# Nanobody substitutions against an AB hydrolase-1 domain-containing protein

The starting design was a nanobody lying along a strand of its target, an AB hydrolase-1 domain-containing protein.

Target sequence: MFDGFTLDRIDVGTATLRVRHGGSGPPIVLLHGHPRTHVTWQHVAPALAAEHTVVCPDLRGYGRSSKPPAGDDFSGYGKRAMAGDIVALMARLGHERFAVAGHDRGCYVAMRLALDHPSAVSHLAVLDGVPIGEALARADARFAARW

Starting nanobody: QVQLVESGGGLVQAGGSLRLSCAASGRTSSILAMGWFRQAQGKEREFVATIIIILDKTYYTNSVKGRFTISRDDATNTVYLQMNSLKPEDTAIYYCAATNLVSLDYYSLESLYAYWGQGTQVTVSS

This is the structural model for those sequences.
């Protein structure tokens, strides 16, 4: 499971995230849905790693990532807070600009990322009912590799 | 699965106007962009316009800027192409296209669009 990937815990300031990452090439972060963890990507991520740097975090409050307090208005678990975690995570891994794909409820975090941090997002994919491998096959491997 | 149905094509004199419609049905919540491509007889299909829905940003090929306007009705999952000041070189089959994958730099790449309509003919007479 996740052959050739590194398993880390990375402090992003507002949370500590458990992250599987590996591969080389243009970076892509894969965001799981509720009540899942990064393990939902166990078959897709190794295939993508041949041509991409692939990052699969547990979102805050999921799996083995930290579970910060919700705050007075539950803002600590909103899509905006989770999107900020991902920007900080990718920056700590050396990536200022990256593709993001979301599955199930993870697509809302991915969409919030593109809205709040448009300079950080090169590509946005929503995988509600469509596997990421199928979506990326349409994007020509040479095109994706240039990024 | 997503189905796209175009309408509004037809014959119009040069200088005239047409409005194309594209209704999306099926699993539309995953659609991030909808746009239009066209193919004139004997030519490659070319990009015309797209709207990146979540960013509410529109893009146009240079030859239609100022003449064509793409817009969207959220309530009906319908995208429109208002075509004004039509020229004979706008004669083509116009295809609606949609995608759940966008490149924020290369929004005009045909290969990014997963779903396609059957096309509607636009003919501009001189």
């Amino acid at each position: 499971m996740f052959d050739g990937f590194t398993l880390d815990r990375i402090d992003v300031g507002t949370a500590t995230l458990r992250v599987r990452h590996g591969g080389s090439g243009p970076p892509i972060v894969l965001l799981h849905g509720h009540p899942r963890t990064h393990v939902t990507w166990q078959h897709v991520a190794p295939a993508l790693a041949a041509e991409h740097t692939v990052v699969c975090p547990d979102l805050r409050g999921y799996g083995r990532s930290s579970k910060p307090p919700a705050g007075d208005d539950f803002s600590g678990y909103g899509k905006r807070a989770m999107a900020g975690d991902i920007v900080a995570l990718m920056a700590r891994l050396g990536h200022e600009r990256f593709a993001v794909a979301g599955h199930d409820r993870g697509c809302y975090v991915a969409m919030r990322l593109a809205l709040d941090h448009p300079s950080a997002v090169s590509h946005l994919a929503v995988l509600d009912g469509v596997p990421i491998g199928e979506a990326l096959a349409r994007a020509d491997a040479r095109f994706a590799a240039r990024w | 699965q997503v189905q796209l149905v175009e309408s509004g094509g037809g014959l119009v004199q040069a200088g005239g106007s047409l409005r194309l419609s594209c209704a999306a049905s099926g699993r539309t919540s995953s659609i991030l962009a909808m746009g239009w491509f066209r193919q004139a007889q004997g030519k490659e299909r070319e990009f015309v316009a797209t709207i990146i829905i979540i960013l509410d940003k529109t893009y146009y090929t240079n030859s239609v800027k100022g003449r064509f306007t793409i817009s969207r009705d959220d309530a009906t999952n319908t995208v429109y192409l208002q075509m004004n000041s039509l020229k004979p070189e706008d004669t083509a089959i116009y295809y609606c296209a949609a995608t759940n994958l966008v490149s924020l730099d290369y929004y005009s790449l045909e290969s990014l669009y997963a779903y396609w309509g059957q096309g509607t003919q636009v003919t501009v007479s001189s």

All structures and binding effects here were computed rather than measured. Numbering is sequential along each chain, not an antibody scheme.

In CDR3, binder Asn100, Val102 and Leu104 made backbone hydrogen bonds with target Val126, Leu124 and Ser122, respectively. CDR1 rested on the same strand and the following loop, while CDR2 touched helical target residues Met111 and Leu115.

## 1. Leu32Tyr

The predicted outcome of Leu32Tyr for engagement of the target was a loss. In CDR1, leucine had nestled against target Leu124, Ala125 and Val126, whereas the tyrosine candidate had no reliable placement. A larger ring with a polar tip may have suited this nonpolar patch poorly.

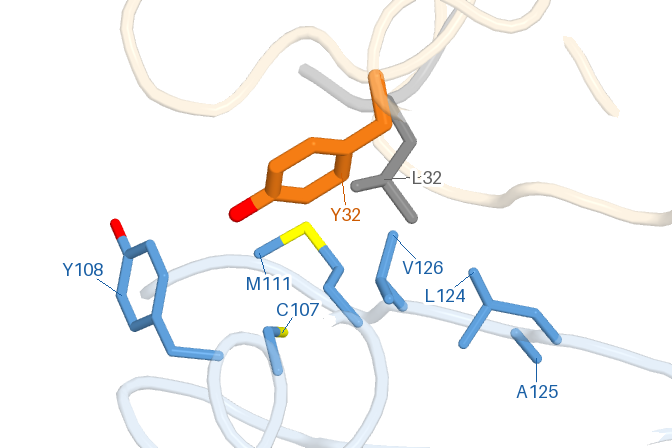
Leu32Tyr near target Met111, Leu124, Ala125 and Val126, with the old side chain gray, the new one orange and target residues blue. Each close-up shows one of several predicted models, with close polar atoms joined by dashes; the text follows the consensus of the predictions, so the two can differ.

## 2. Ser30Phe and Ser103Tyr

The short version for Ser30Phe with Ser103Tyr: worse predicted binding. Binder Ser30 had grazed target Val126 and Asp128, and Ser103 had rested on target His123. With both enlarged to aromatics, no convincing complex emerged, and either could have been responsible.

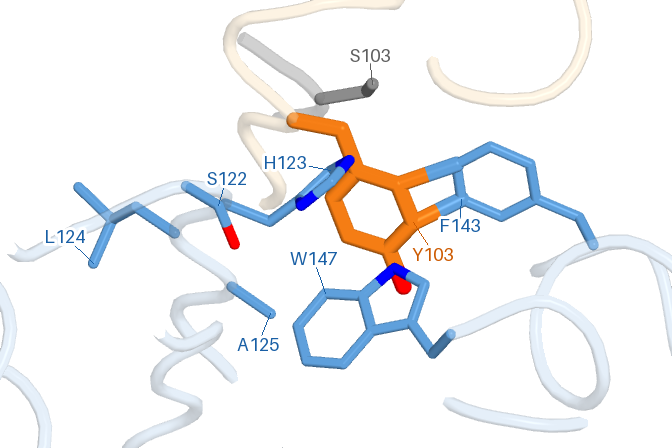
Ser103Tyr near target His123, Phe143 and Trp147.

## 3. Tyr106Gly and Ala114Phe

With Tyr106Gly and Ala114Phe, predicted binding worsened. These CDR3 residues had lain against target Phe143 and Arg138, respectively. Removing one ring and adding another left the binding mode uncertain, and their effects could not be separated.

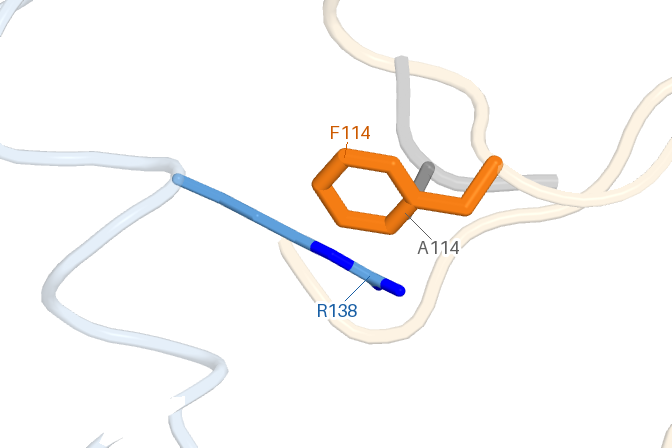
Binder Ala114Phe beside target Arg138.

## 4. Leu109Phe

Scored Leu109Phe. Predicted verdict: loss. This CDR3 leucine had no consistent contact with the target, yet its replacement left the nanobody without a credible placement. The contacts did not explain why.

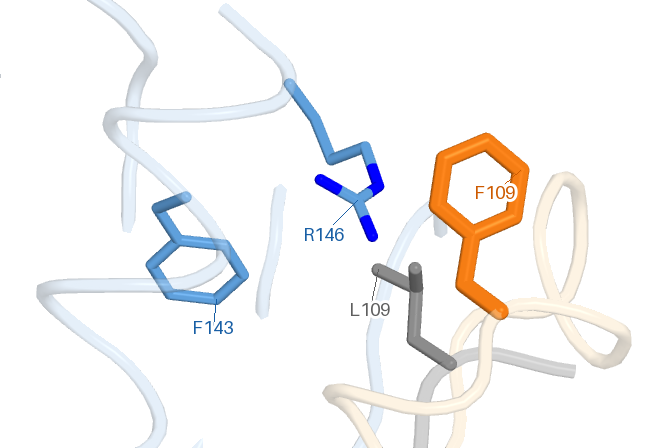
Leu109Phe with target Phe143 and Arg146.

## 5. Asp105Asn

The computed outcome of Asp105Asn was a loss. The CDR3 aspartate had formed a salt bridge with target Arg97, and the asparagine candidate could not be placed reliably. Asparagine is similar in size but neutral, which suggested that the charge mattered.

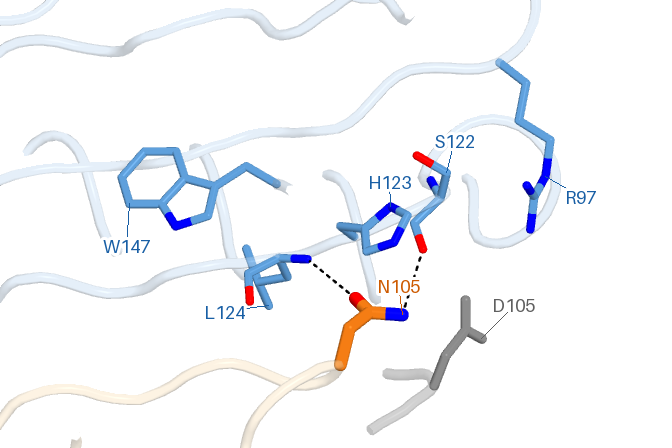
Asp105Asn near target Arg97, Ser122 and His123.

## 6. Leu112Phe

The short version for Leu112Phe: binding was predicted to weaken. Leucine at this CDR3 position had leaned on target Ala139, while phenylalanine gave no trustworthy arrangement. The rigid ring may have fitted badly against that helix.

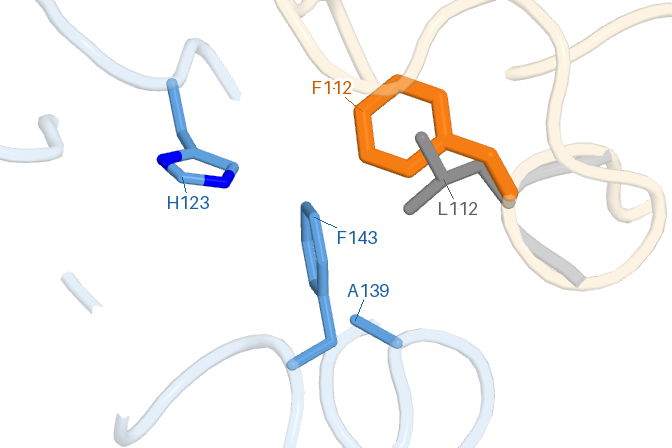
Leu112Phe, laid onto the earlier design's pose, with target His123, Ala139 and Phe143.

## 7. Leu101Trp

Under Leu101Trp, modelled binding worsened. The leucine, within the strand-pairing stretch of CDR3, had only brushed target Leu124, Ala125, Ala135 and Arg138. Tryptophan yielded no dependable complex, so light contact apparently did not mean room for a large ring.

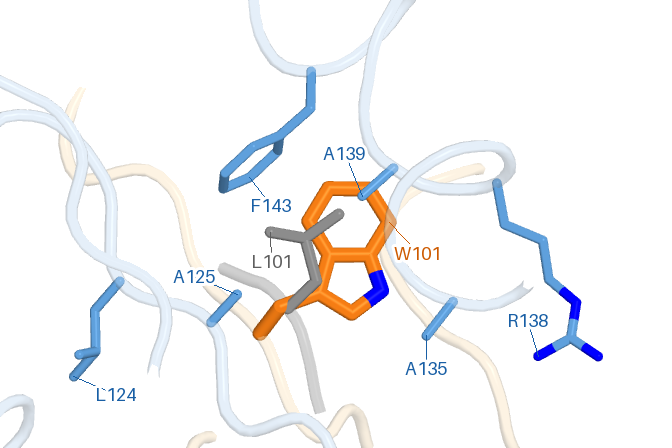
Leu101Trp among target Leu124, Ala125, Ala135 and Arg138.

## 8. Ser30Leu

Scored Ser30Leu. Predicted verdict: gain. Where serine had skimmed target Val126 and Asp128, leucine settled against both and Leu127, and binder Leu32 also reached target Met111. A longer nonpolar side chain plausibly filled unused space at the strand's end. This candidate became the running best.

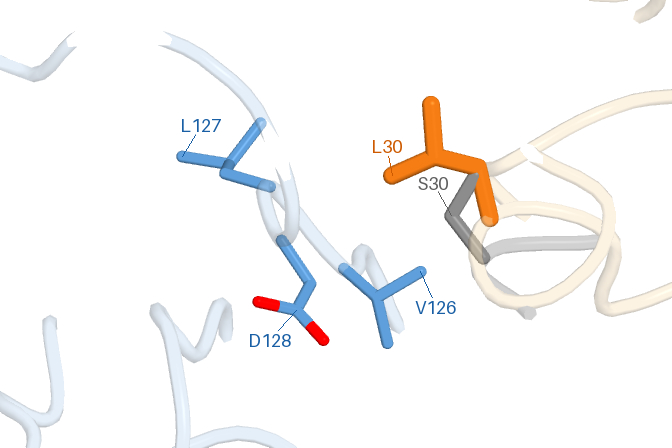
Ser30Leu near target Val126, Leu127 and Asp128, with the old binder laid onto the new pose.

## 9. Leu104Phe

The predicted outcome of Leu104Phe was an improvement. Phenylalanine kept leucine's contact with target Val121 and the backbone bond to Ser122, and extended over His123 and Leu124. The broader face probably covered the strand more fully. Meanwhile, binder Arg27 traded its contacts with target Gly129 for a salt bridge to Asp128. Phe104 joined Leu30 in the running best.

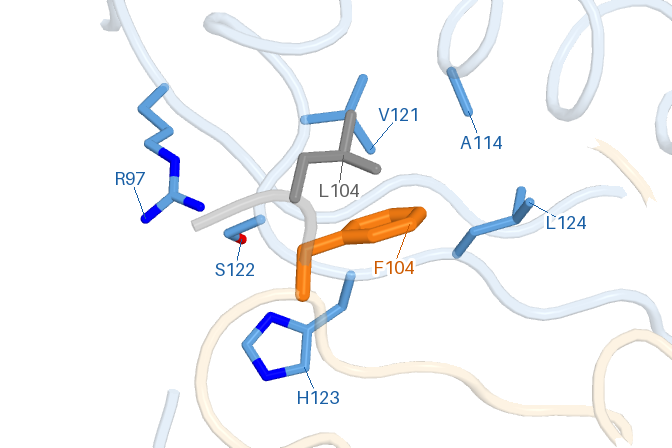
Leu104Phe with target Val121, Ser122, His123 and Leu124.

## 10. Ile54Phe

The short version for Ile54Phe: likely no change. In CDR2, isoleucine had touched target Met111, and phenylalanine added target Ala114, Leu115 and Leu124. The wider hydrophobic footprint brought no clear benefit, so the running best kept isoleucine.

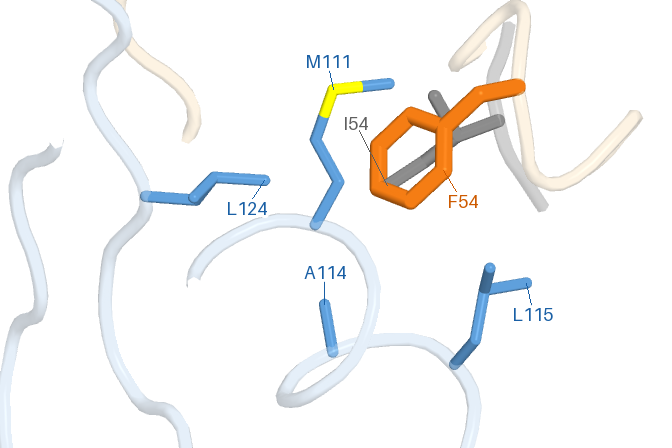
Ile54Phe against target Met111, Ala114, Leu115 and Leu124.

## 11. Leu101Phe and Leu112Glu

With Leu101Phe and Leu112Glu, predicted binding worsened sharply. Binder Phe101 met target Ala125 and Arg142, as leucine had. Position 112 exchanged a backbone hydrogen bond to target Arg142 for packing and a salt bridge with Arg146. Elsewhere, binder Arg27 lost its bridge to target Asp128, and binder Ser103 stopped resting on target His123. The new charge pair apparently could not offset the disruption, though neither substitution could be singled out.

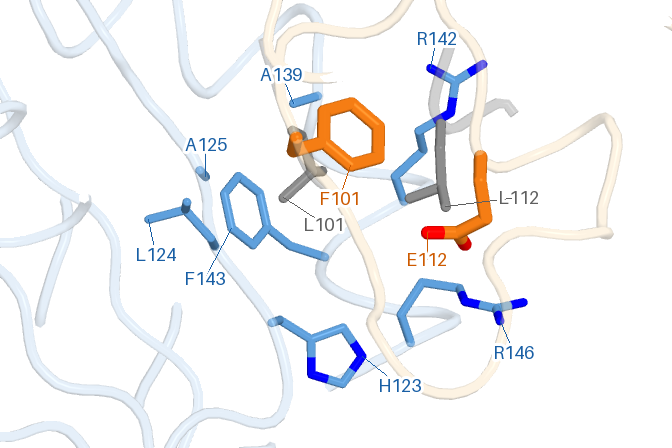
Leu101Phe and Leu112Glu near target Ala125, Arg142 and Arg146.

## 12. Ile54Phe and Tyr106Asp

Scored Ile54Phe with Tyr106Asp. Predicted verdict: gain. Binder Phe54 again spread from target Met111 onto Ala114, Leu115 and Leu124. Binder Tyr106 had only grazed target Arg146, Asp106 made no lasting contact, and binder Leu32 slipped off target Ala125.

Since Ile54Phe alone had been neutral, aspartate seemed to make the difference, at least alongside Phe54. Its charge might have suited the arginine-bearing helix, but no contact demonstrated that. Both substitutions entered the running best.

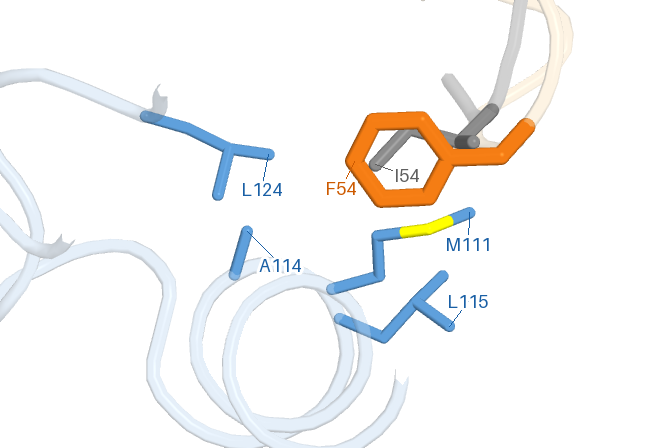
Ile54Phe beside target Met111, Ala114, Leu115 and Leu124.

## 13. Leu32Trp

The computed outcome of Leu32Trp was a large loss. Tryptophan retained leucine's contacts with target Met111 and Val126 but not Leu124, and binder Phe104 came away from target His123 and Leu124. Together with the tyrosine result, this suggested a site too tight for large aromatics.

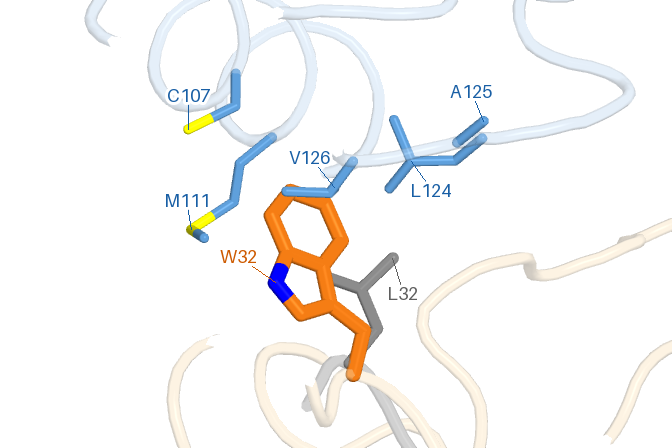
Leu32Trp near target Met111, Leu124 and Val126.

## 14. Phe54Ile and Ser111Gly

The short version for Phe54Ile with Ser111Gly: likely no change. Position 54 shrank back to touching only target Met111, and binder Leu55 left target Leu115. Glycine gave up serine's faint contacts with target Arg142 and Arg146. The ring at 54 again looked dispensable, although the paired change could have masked an effect. The running best stood.

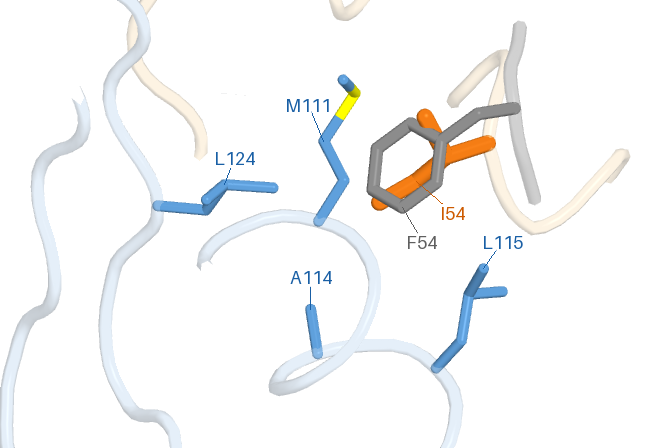
Phe54Ile with target Met111, Ala114, Leu115 and Leu124.

## 15. Leu101Phe and Phe104Arg

With Leu101Phe and Phe104Arg, expected binding fell steeply. Binder Arg104 kept the backbone bond to target Ser122 and added a hydrogen bond to Pro118's backbone. However, it gave up the ring's packing across target Ala114 and Val121 through Leu124, and brought positive charge near target Arg97.

Binder Phe101 stayed on target Ala125 but shifted from Arg142 and Phe143 to His123, Arg146 and Trp147. Binder Val102 gained packing on target Leu124, while CDR2 lost contacts with target Met111 and Leu115. Repulsion and lost hydrophobic coverage were plausible causes, but Phe101 could also have contributed.

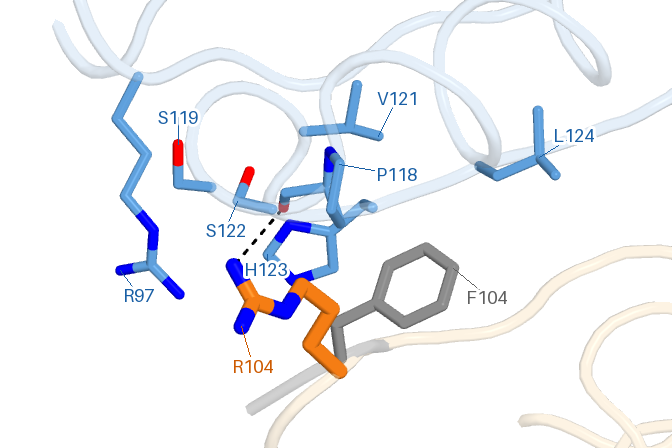
Phe104Arg near target Arg97, Pro118, Val121 and Ser122.

## 16. Asn100Val

Scored Asn100Val. Predicted verdict: heavy loss. Beyond pairing its backbone with target Val126, asparagine had hydrogen-bonded to that residue's backbone and to target Arg142. Valine's side chain cannot make such bonds, which probably explained why no convincing complex remained.

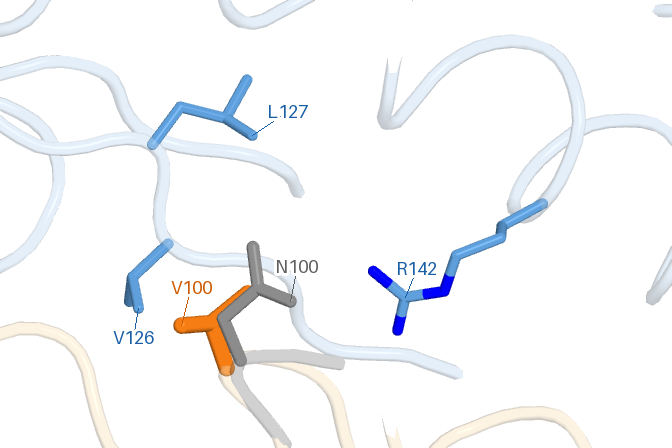
Asn100Val, laid onto the earlier design's pose, with target Val126, Leu127 and Arg142.

## 17. Leu30Met

The predicted outcome of Leu30Met was no real change. Leucine by now rested only on target Asp128, and methionine did the same. Either medium-sized nonpolar side chain seemed adequate, and leucine stayed.

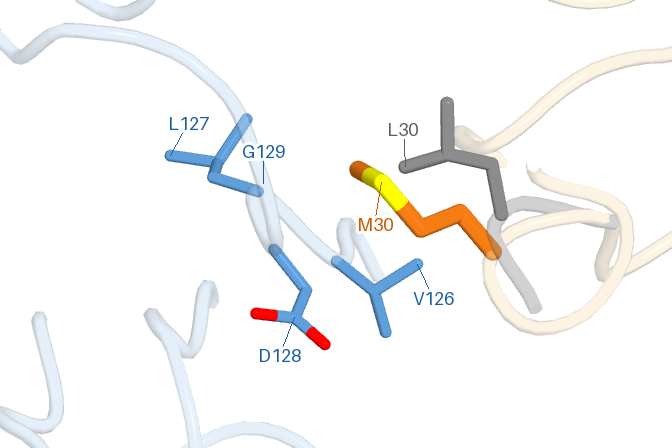
Leu30Met near target Val126, Leu127 and Asp128.

## The resulting design and the target's preferences

The best design overall was candidate 12, carrying Ser30Leu, Ile54Phe, Leu104Phe and Tyr106Asp. It was predicted to bind far better than the start, with moderate confidence in its interface.

Final sequence: QVQLVESGGGLVQAGGSLRLSCAASGRTSLILAMGWFRQAQGKEREFVATIIIFLDKTYYTNSVKGRFTISRDDATNTVYLQMNSLKPEDTAIYYCAATNLVSFDDYSLESLYAYWGQGTQVTVSS

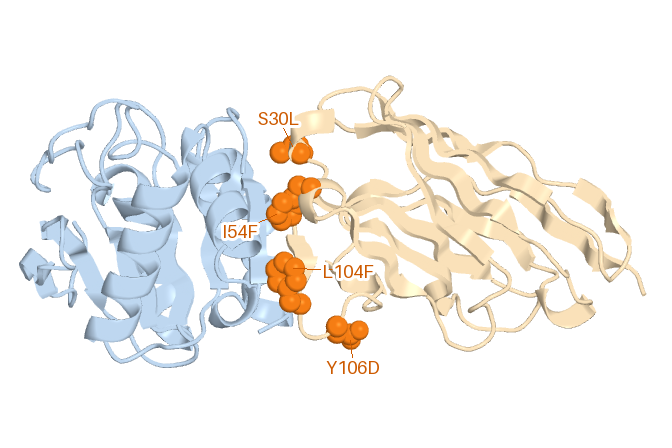
The whole final complex, with the target pale blue, the binder pale orange and side chains that differ from the start as orange spheres.

The predictions favored a CDR3 whose positions 100, 102 and 104 paired backbones with target Val126, Leu124 and Ser122. Around that core, they favored asparagine at binder 100 for hydrogen bonding, phenylalanine at 104 to cover the strand, and a negative charge at 105 facing target Arg97.

On the binder's flanks, they preferred leucine or methionine at 30 and leucine at 32, against target Met111, Leu124 and Val126. Position 54 accepted isoleucine or phenylalanine against the helix, and aspartate at 106 appeared helpful without a steady contact.

The changes to avoid were large aromatics at binder 32 and 101, phenylalanine at 109 or 112, and removal of the amide at 100 or the charge at 105. Arginine at 104 was also suspect, though tested only in a pair. Extra contacts alone did not reliably improve predicted binding.